Shaping a minibinder against a Microlunatus CYTH domain

The surface this binder covered was made of several strands, the side of a helix and the loops around them. It offered leucine, isoleucine, methionine and tyrosine side chains, along with charged aspartates and lysines. It belonged to a CYTH domain-containing protein from Microlunatus, and the binder was a three-helix miniprotein of 86 residues.

The target, possibly one domain of the full protein: MGTEFEHKLVVRSEEWRAAVTASSSLSQAYLCTKPGMAIRVRLVDDTTGYLTIKGKQVGIGRPEYEYEIPADDARALLAMPADGVAIAKTRHELGGEWSGWIVDEFAGANAGLVMAELEVPAEDTPWEVPVWAGENVTSDHRYTNAELFTHPYAHWSKD

The starting binder: DGDEDSAFFLELLREFLEFLAEHDNEELLVLFAIRFLRLIRQMREQMKEAGVDSPEERAELRERMMKRFEDFLEEAQEELEEAENQ

All structures and shifts in binding here were computed, and none was checked by experiment. Each mutant was made by changing the incumbent, the best binder up to that point.

The first mutant changed leucine 10 to tyrosine and leucine 20 to phenylalanine, both in the first helix. Leu10 had rested on the target's Asp73 and Leu77, while Leu20 touched its Met37 and made a backbone hydrogen bond to its Lys34. With these changes included, the binder was predicted to underperform the incumbent badly. No reliable bound arrangement emerged, so contacts could not explain the loss.

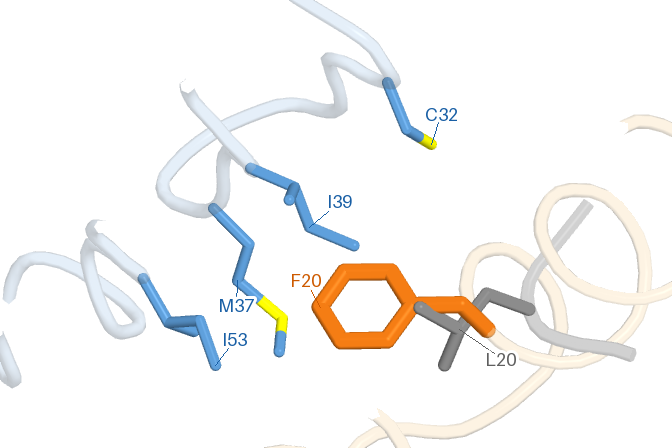
Leucine 20 to phenylalanine, with the old side chain gray, the new one orange, and the target's Cys32, Met37, Ile39 and Ile53 blue. These views use one predicted model apiece and draw its polar contacts as dashes; only those that persist from model to model count as bonds in the text.

Next came serine 6 to leucine, alanine 21 to glutamine and leucine 29 to tyrosine. Ser6 had hydrogen-bonded to the target's Asp73, Ala21 had grazed its Lys34, and Leu29 lay against its Lys34 and Met37. Were the binder to take these on, the predicted result would be a large loss of binding. Leu6 met the target's Asp73 and Ala76 without the hydrogen bond, the other two kept their partners, and the binder's Leu20 left Met37. The bulkier tyrosine may have disturbed the nearby packing.

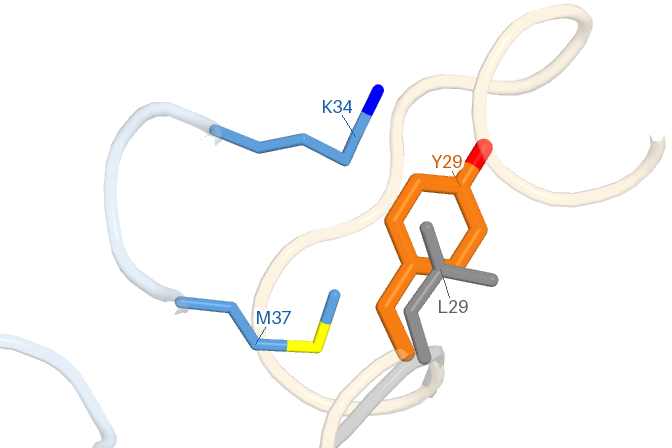
Leucine 29 to tyrosine, beside the target's Lys34 and Met37.

The third mutant changed arginine 14 to glycine, leucine 17 to methionine and histidine 23 to leucine. Arg14 had brushed the target's Met80, Leu17 touched its Leu31, and His23, in a loop, made a backbone hydrogen bond to its Lys34. In silico, the trio lowered affinity sharply. The binder could not be placed with confidence, and glycine may have loosened its first helix.

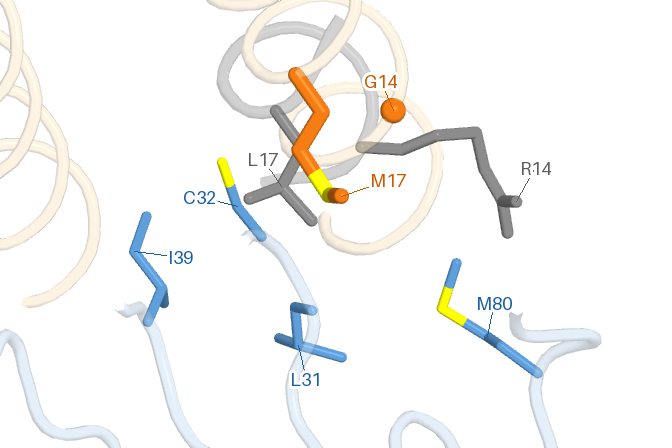
Leucine 17 to methionine and arginine 14 to glycine, near the target's Leu31, Cys32, Ile39 and Met80.

In the second helix, glutamate 26 to valine was paired with arginine 44 to leucine. Glu26 had touched the target's Pro35, while Arg44 lay on its Pro70 and formed a salt bridge with its Asp73. Under these changes, the modelled interface became weaker. Val26 moved to the target's Gly36, and Leu44 hardly reached its old partners. Losing the charge pair was a plausible cause.

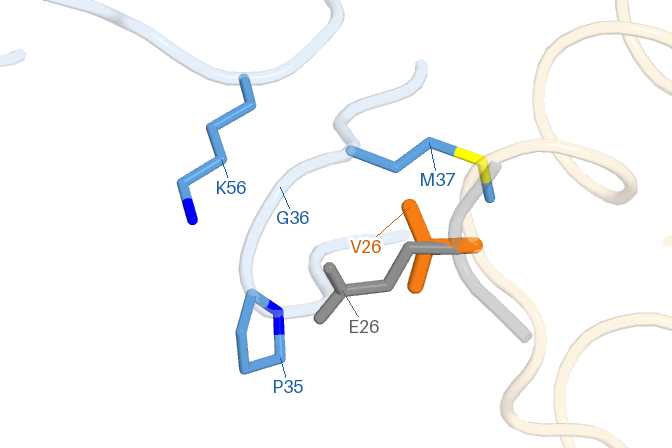
Glutamate 26 to valine, by the target's Pro35, Gly36, Met37 and Lys56.

Leucine 17 to alanine and leucine 20 to tyrosine replaced the side chains covering the target's Leu31 and Met37. Given both, the mutant was expected to fall far short of the incumbent. There was no dependable complex to show which change mattered.

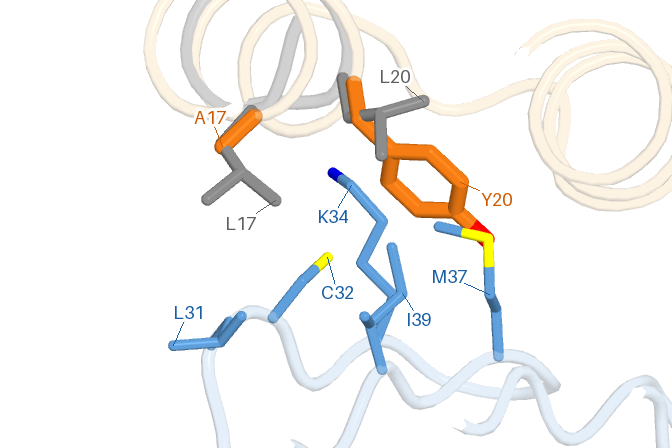
Leucine 20 to tyrosine and leucine 17 to alanine, laid onto the earlier pose near the target's Leu31, Lys34 and Met37.

Another mutant combined leucine 20 to tryptophan, histidine 23 to threonine and isoleucine 40 to phenylalanine. The first two positions had made backbone hydrogen bonds to the target's Lys34, and Ile40 had skimmed its Tyr67. As long as it carried all three, the binder was predicted to trail far behind the incumbent. Trp20 reached the target's Cys32, Lys34 and Ile39 but lost its hydrogen bond, Thr23 kept its own, and Phe40 found no steady partner. The binder's Glu26 and Val30 lost contacts, suggesting that the big ring crowded this end of the interface.

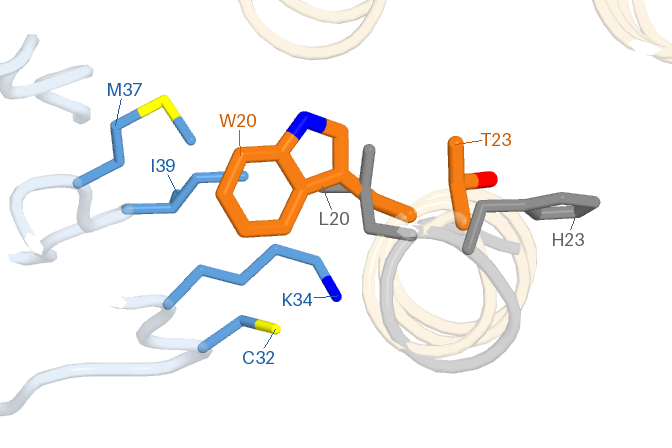
Leucine 20 to tryptophan and histidine 23 to threonine, with the target's Cys32, Lys34, Met37 and Ile39.

Valine 30 to leucine came with glutamate 78 to arginine. Val30 had touched the target's Met37, while Glu78, in the third helix, had no lasting contact. Taking these on brought a predicted improvement in binding. Leu30 kept Met37 and reached the target's Gly55, although the binder's Leu29 let go of Met37. The longer side chain probably fitted better, but Arg78, still out of contact, might have helped by reducing the binder's negative charge. This mutant became the incumbent, and both changes were carried forward.

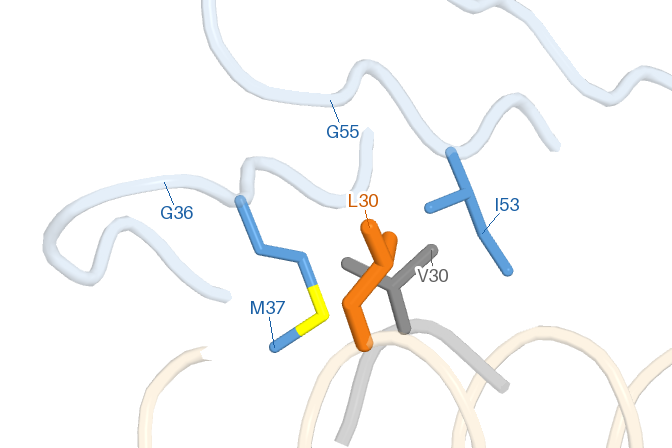
Valine 30 to leucine, among the target's Gly36, Met37, Ile53 and Gly55.

Alanine 33 to serine and leucine 37 to alanine altered the middle of the second helix. Both old residues had touched the target's Ile53, and Leu37 also met its Leu51 and Tyr67. In silico, the pair lowered affinity. Ser33 stayed on Ile53, but Ala37 retained only Tyr67, probably leaving the hydrophobic strands less well covered.

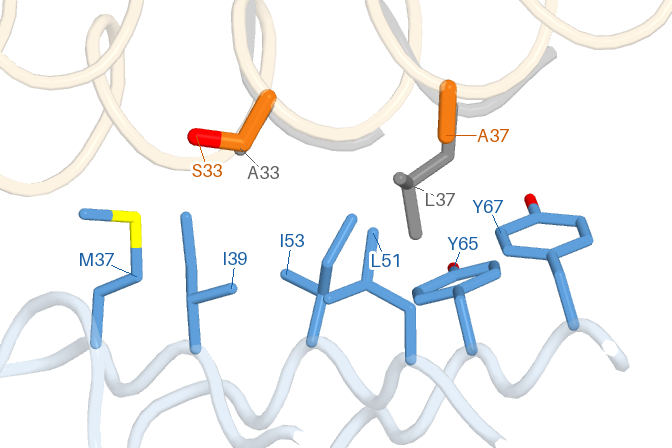
Leucine 37 to alanine and alanine 33 to serine, facing the target's Leu51, Ile53 and Tyr67.

Then came isoleucine 34 to valine and leucine 80 to phenylalanine. Ile34 had leaned on the target's Tyr65, and the binder's Leu80 had no regular partner. Under these changes, the modelled interface became neither stronger nor weaker. Val34 still met Tyr65 and Phe80 stayed unengaged, so the missing methyl group appeared dispensable.

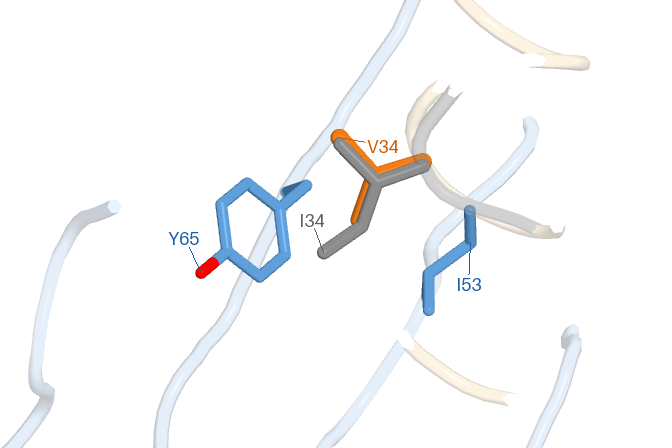
Isoleucine 34 to valine, beside the target's Ile53 and Tyr65.

Isoleucine 34 to valine returned with leucine 10 to alanine and glutamate 63 to alanine. In the incumbent, Ile34 touched the target's Tyr65, Leu10 touched its Leu77, and Glu63 lay outside the interface. Given these changes, the mutant was expected to roughly equal the incumbent. Val34 met the target's Ile53 and Tyr65, while Ala10 only grazed its Ala76, Leu77 and Met80. The binder's Ser6 settled against the target's Asp72 and Asp73, perhaps compensating.

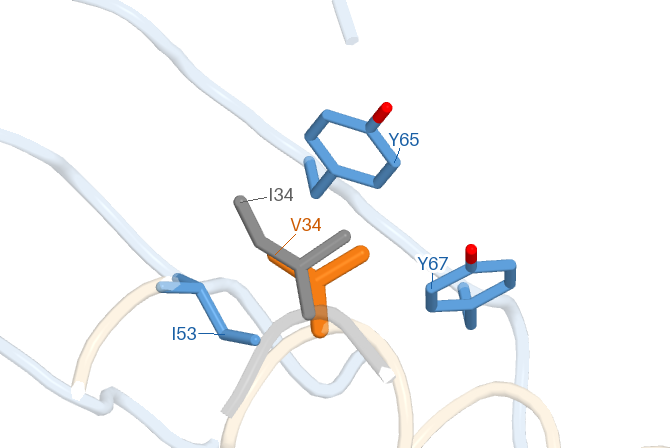
Isoleucine 34 to valine, with the target's Ile53, Tyr65 and Tyr67.

The following mutant changed leucine 10 to alanine, leucine 13 to methionine and isoleucine 40 to tyrosine. Both leucines had touched the target's Leu77, and Ile40 had only just reached its Tyr67. With these included, the binder was predicted to outbind the incumbent. Ala10 sat on the target's Ala76, and Met13 spread across its Leu31, Leu51, Leu77 and Met80. Tyr40 lay against the target's Leu51 and Ile69 and hydrogen-bonded to its Asp73. Flexible methionine seemed to suit the junction of helix and strands, while tyrosine offered a ring for the greasy surface and a hydroxyl for the acid. No change was tested alone, and all three passed into the new incumbent.

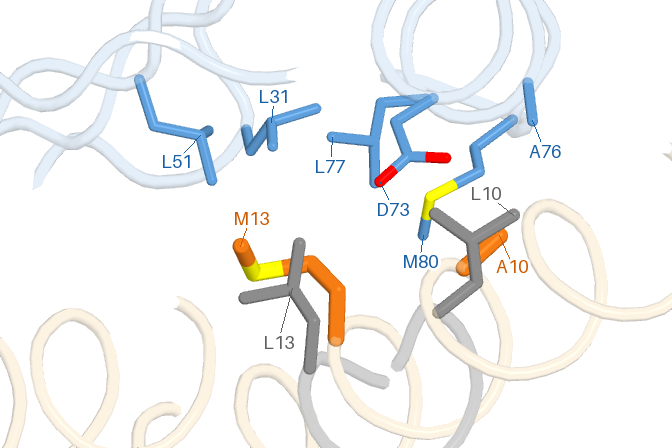
Leucine 13 to methionine and leucine 10 to alanine, near the target's Leu31, Leu51, Ala76, Leu77 and Met80.

Serine 6 to lysine was joined by leucine 37 to proline. Ser6 had touched the target's Asp72 and hydrogen-bonded to both the backbone and side chain of its Asp73, while Leu37 covered its Leu51, Ile53 and Tyr67. Were the binder to adopt both, the expected result would be a severe loss of binding. No trustworthy placement was found. Proline, lacking a backbone amide hydrogen, likely disrupted the second helix.

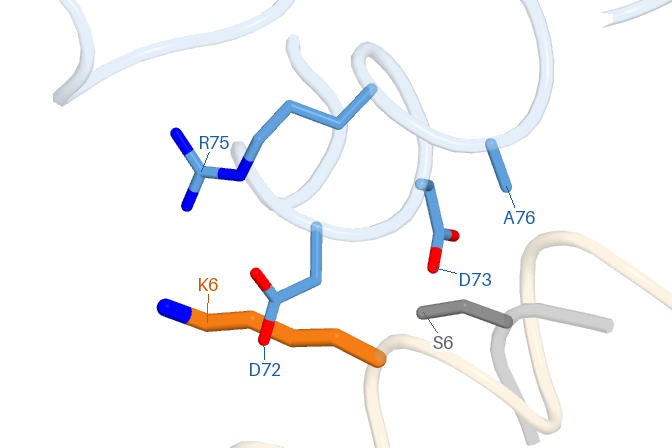
Serine 6 to lysine, laid onto the earlier pose by the target's Asp72, Asp73, Arg75 and Ala76.

Next were phenylalanine 16 to tryptophan, leucine 20 to isoleucine and leucine 37 to glutamate. Phe16 had brushed the target's Ile39, Leu20 engaged its Lys34 and Met37, and Leu37 spanned its hydrophobic strands. In silico, these changes cut affinity steeply. The binder shifted, leaving Trp16 without a steady contact, Ile20 scarcely on Met37, and Glu37 with only the target's Tyr67. A charge was probably costly to bury there.

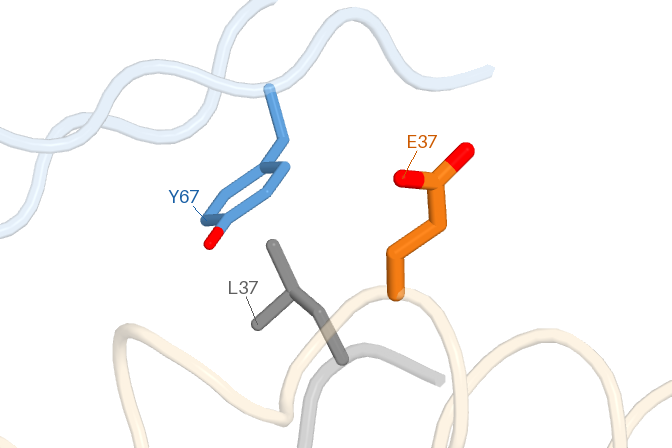
Leucine 37 to glutamate beside the target's Tyr67, with the old binder laid onto the new pose.

Another set changed serine 6 to valine, leucine 30 to valine and arginine 38 to asparagine. Ser6 had bonded to the target's Asp73, Leu30 touched its Met37, and Arg38 grazed its Tyr67. Under these changes, the interface's computed strength stayed about level. Val6 kept only the target's Asp72, Val30 held Met37, and Asn38 gained packing and a hydrogen bond with Tyr67. Gains and losses may have cancelled.

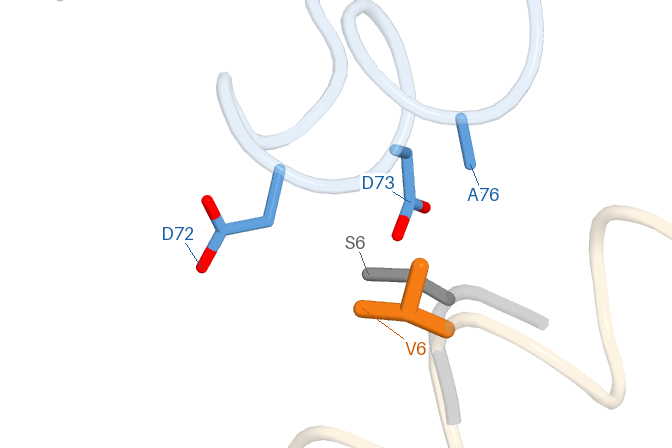
Serine 6 to valine, near the target's Asp72, Asp73 and Ala76.

Methionine 13 to glutamate came with alanine 33 to isoleucine and tyrosine 40 to tryptophan. Met13 had nestled among the target's leucines and Met80, Ala33 faced its Ile53, and Tyr40 engaged its Leu51, Ile69 and Asp73. Given all three, the mutant was expected to bind far less well than the incumbent. Its position was too uncertain to read contacts from, though a charge among leucines was a likely liability.

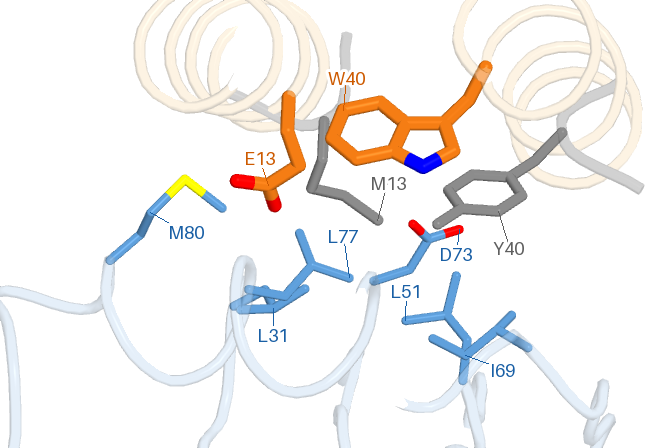
Methionine 13 to glutamate and tyrosine 40 to tryptophan, with the target's Leu31, Leu51, Ile69, Asp73, Leu77 and Met80.

Serine 6 to threonine and isoleucine 34 to valine altered the contacts with the target's two aspartates and its Tyr65, respectively. As long as both were included, the binder was predicted to track the incumbent closely. Thr6 kept one hydrogen bond to the target's Asp73, and Val34 stayed on Tyr65. Similar chemistry apparently sufficed.

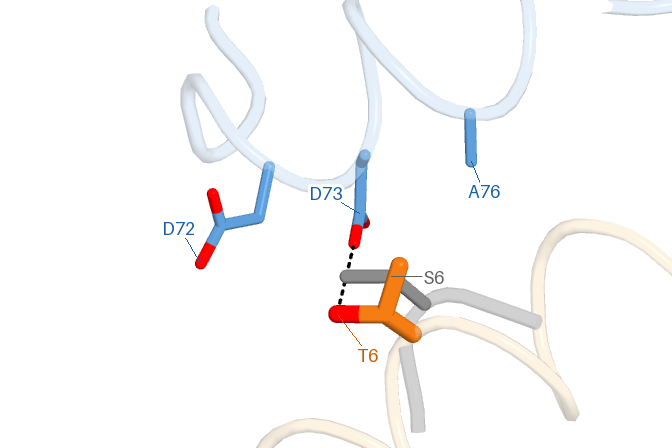
Serine 6 to threonine, beside the target's Asp72, Asp73 and Ala76.

Along the second helix came glutamate 26 to tyrosine, leucine 30 to tyrosine and isoleucine 34 to leucine. The old residues had touched the target's Pro35, Met37 and Tyr65, respectively. Taking these on left predicted binding essentially unchanged. The new side chains kept those partners and added the target's Lys34, Ile53 and Gly55. However, the binder's Leu20 lost Met37 and its His23 lost a hydrogen bond, possibly offsetting the extra coverage.

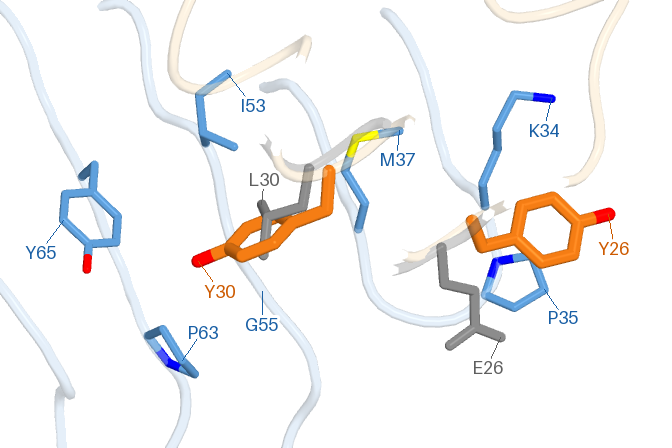
Leucine 30 to tyrosine and glutamate 26 to tyrosine, near the target's Lys34, Pro35, Met37, Ile53 and Gly55.

Leucine 29 to methionine, alanine 33 to glutamate and isoleucine 34 to glycine replaced residues resting on the target's Lys34, Ile53 and Tyr65. In silico, they reduced affinity. Met29 moved to the target's Met37, Glu33 pressed against its Ile39 and Ile53, and Gly34 lost Tyr65. The binder's Leu20, Glu26 and Leu30 also shed contacts. An acid against isoleucines and a glycine within a helix could both have contributed.

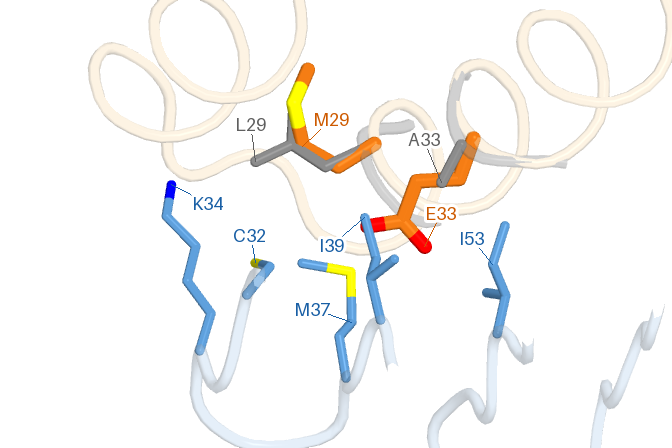
Alanine 33 to glutamate and leucine 29 to methionine, with the target's Lys34, Met37, Ile39 and Ile53.

The best design overall was the eleventh mutant, predicted to bind far better than the start. It carried leucine 10 to alanine, leucine 13 to methionine, valine 30 to leucine, isoleucine 40 to tyrosine and glutamate 78 to arginine.

Its sequence: DGDEDSAFFAELMREFLEFLAEHDNEELLLLFAIRFLRLYRQMREQMKEAGVDSPEERAELRERMMKRFEDFLEEAQRELEEAENQ

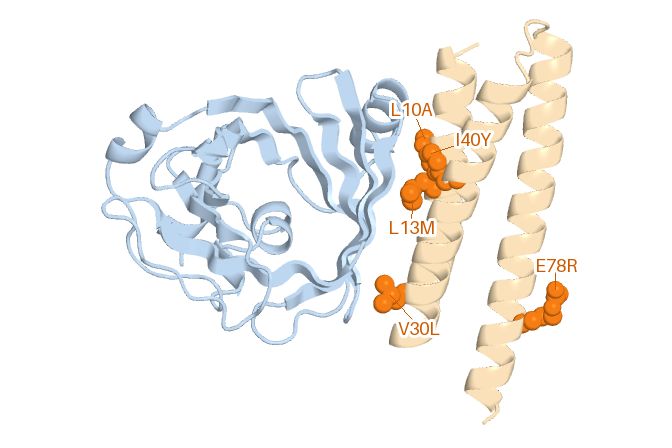
The final complex, with the target pale blue, the binder pale orange and the side chains that differ from the start as orange spheres.

For this target, the predictions favored a hydrophobic centre on the binder: methionine at 13 among the target's leucines, leucine at 37 across its strands, and tyrosine at 40 linking that patch to its Asp73. They also favored keeping the binder's Leu17, Leu20, Leu29 and small Ala33, with leucine at 30 on the target's Met37 and arginine at 44 for the salt bridge. Alanine sufficed at binder position 10, position 34 accepted valine or leucine, and position 6 tolerated threonine or valine in place of serine. Since changes always came in groups, each preference was an inference. On that footing, the predictions argued against aromatic rings at binder position 20, acids at 13, 33 or 37, long side chains at 6, and glycine or proline within the two contacting helices.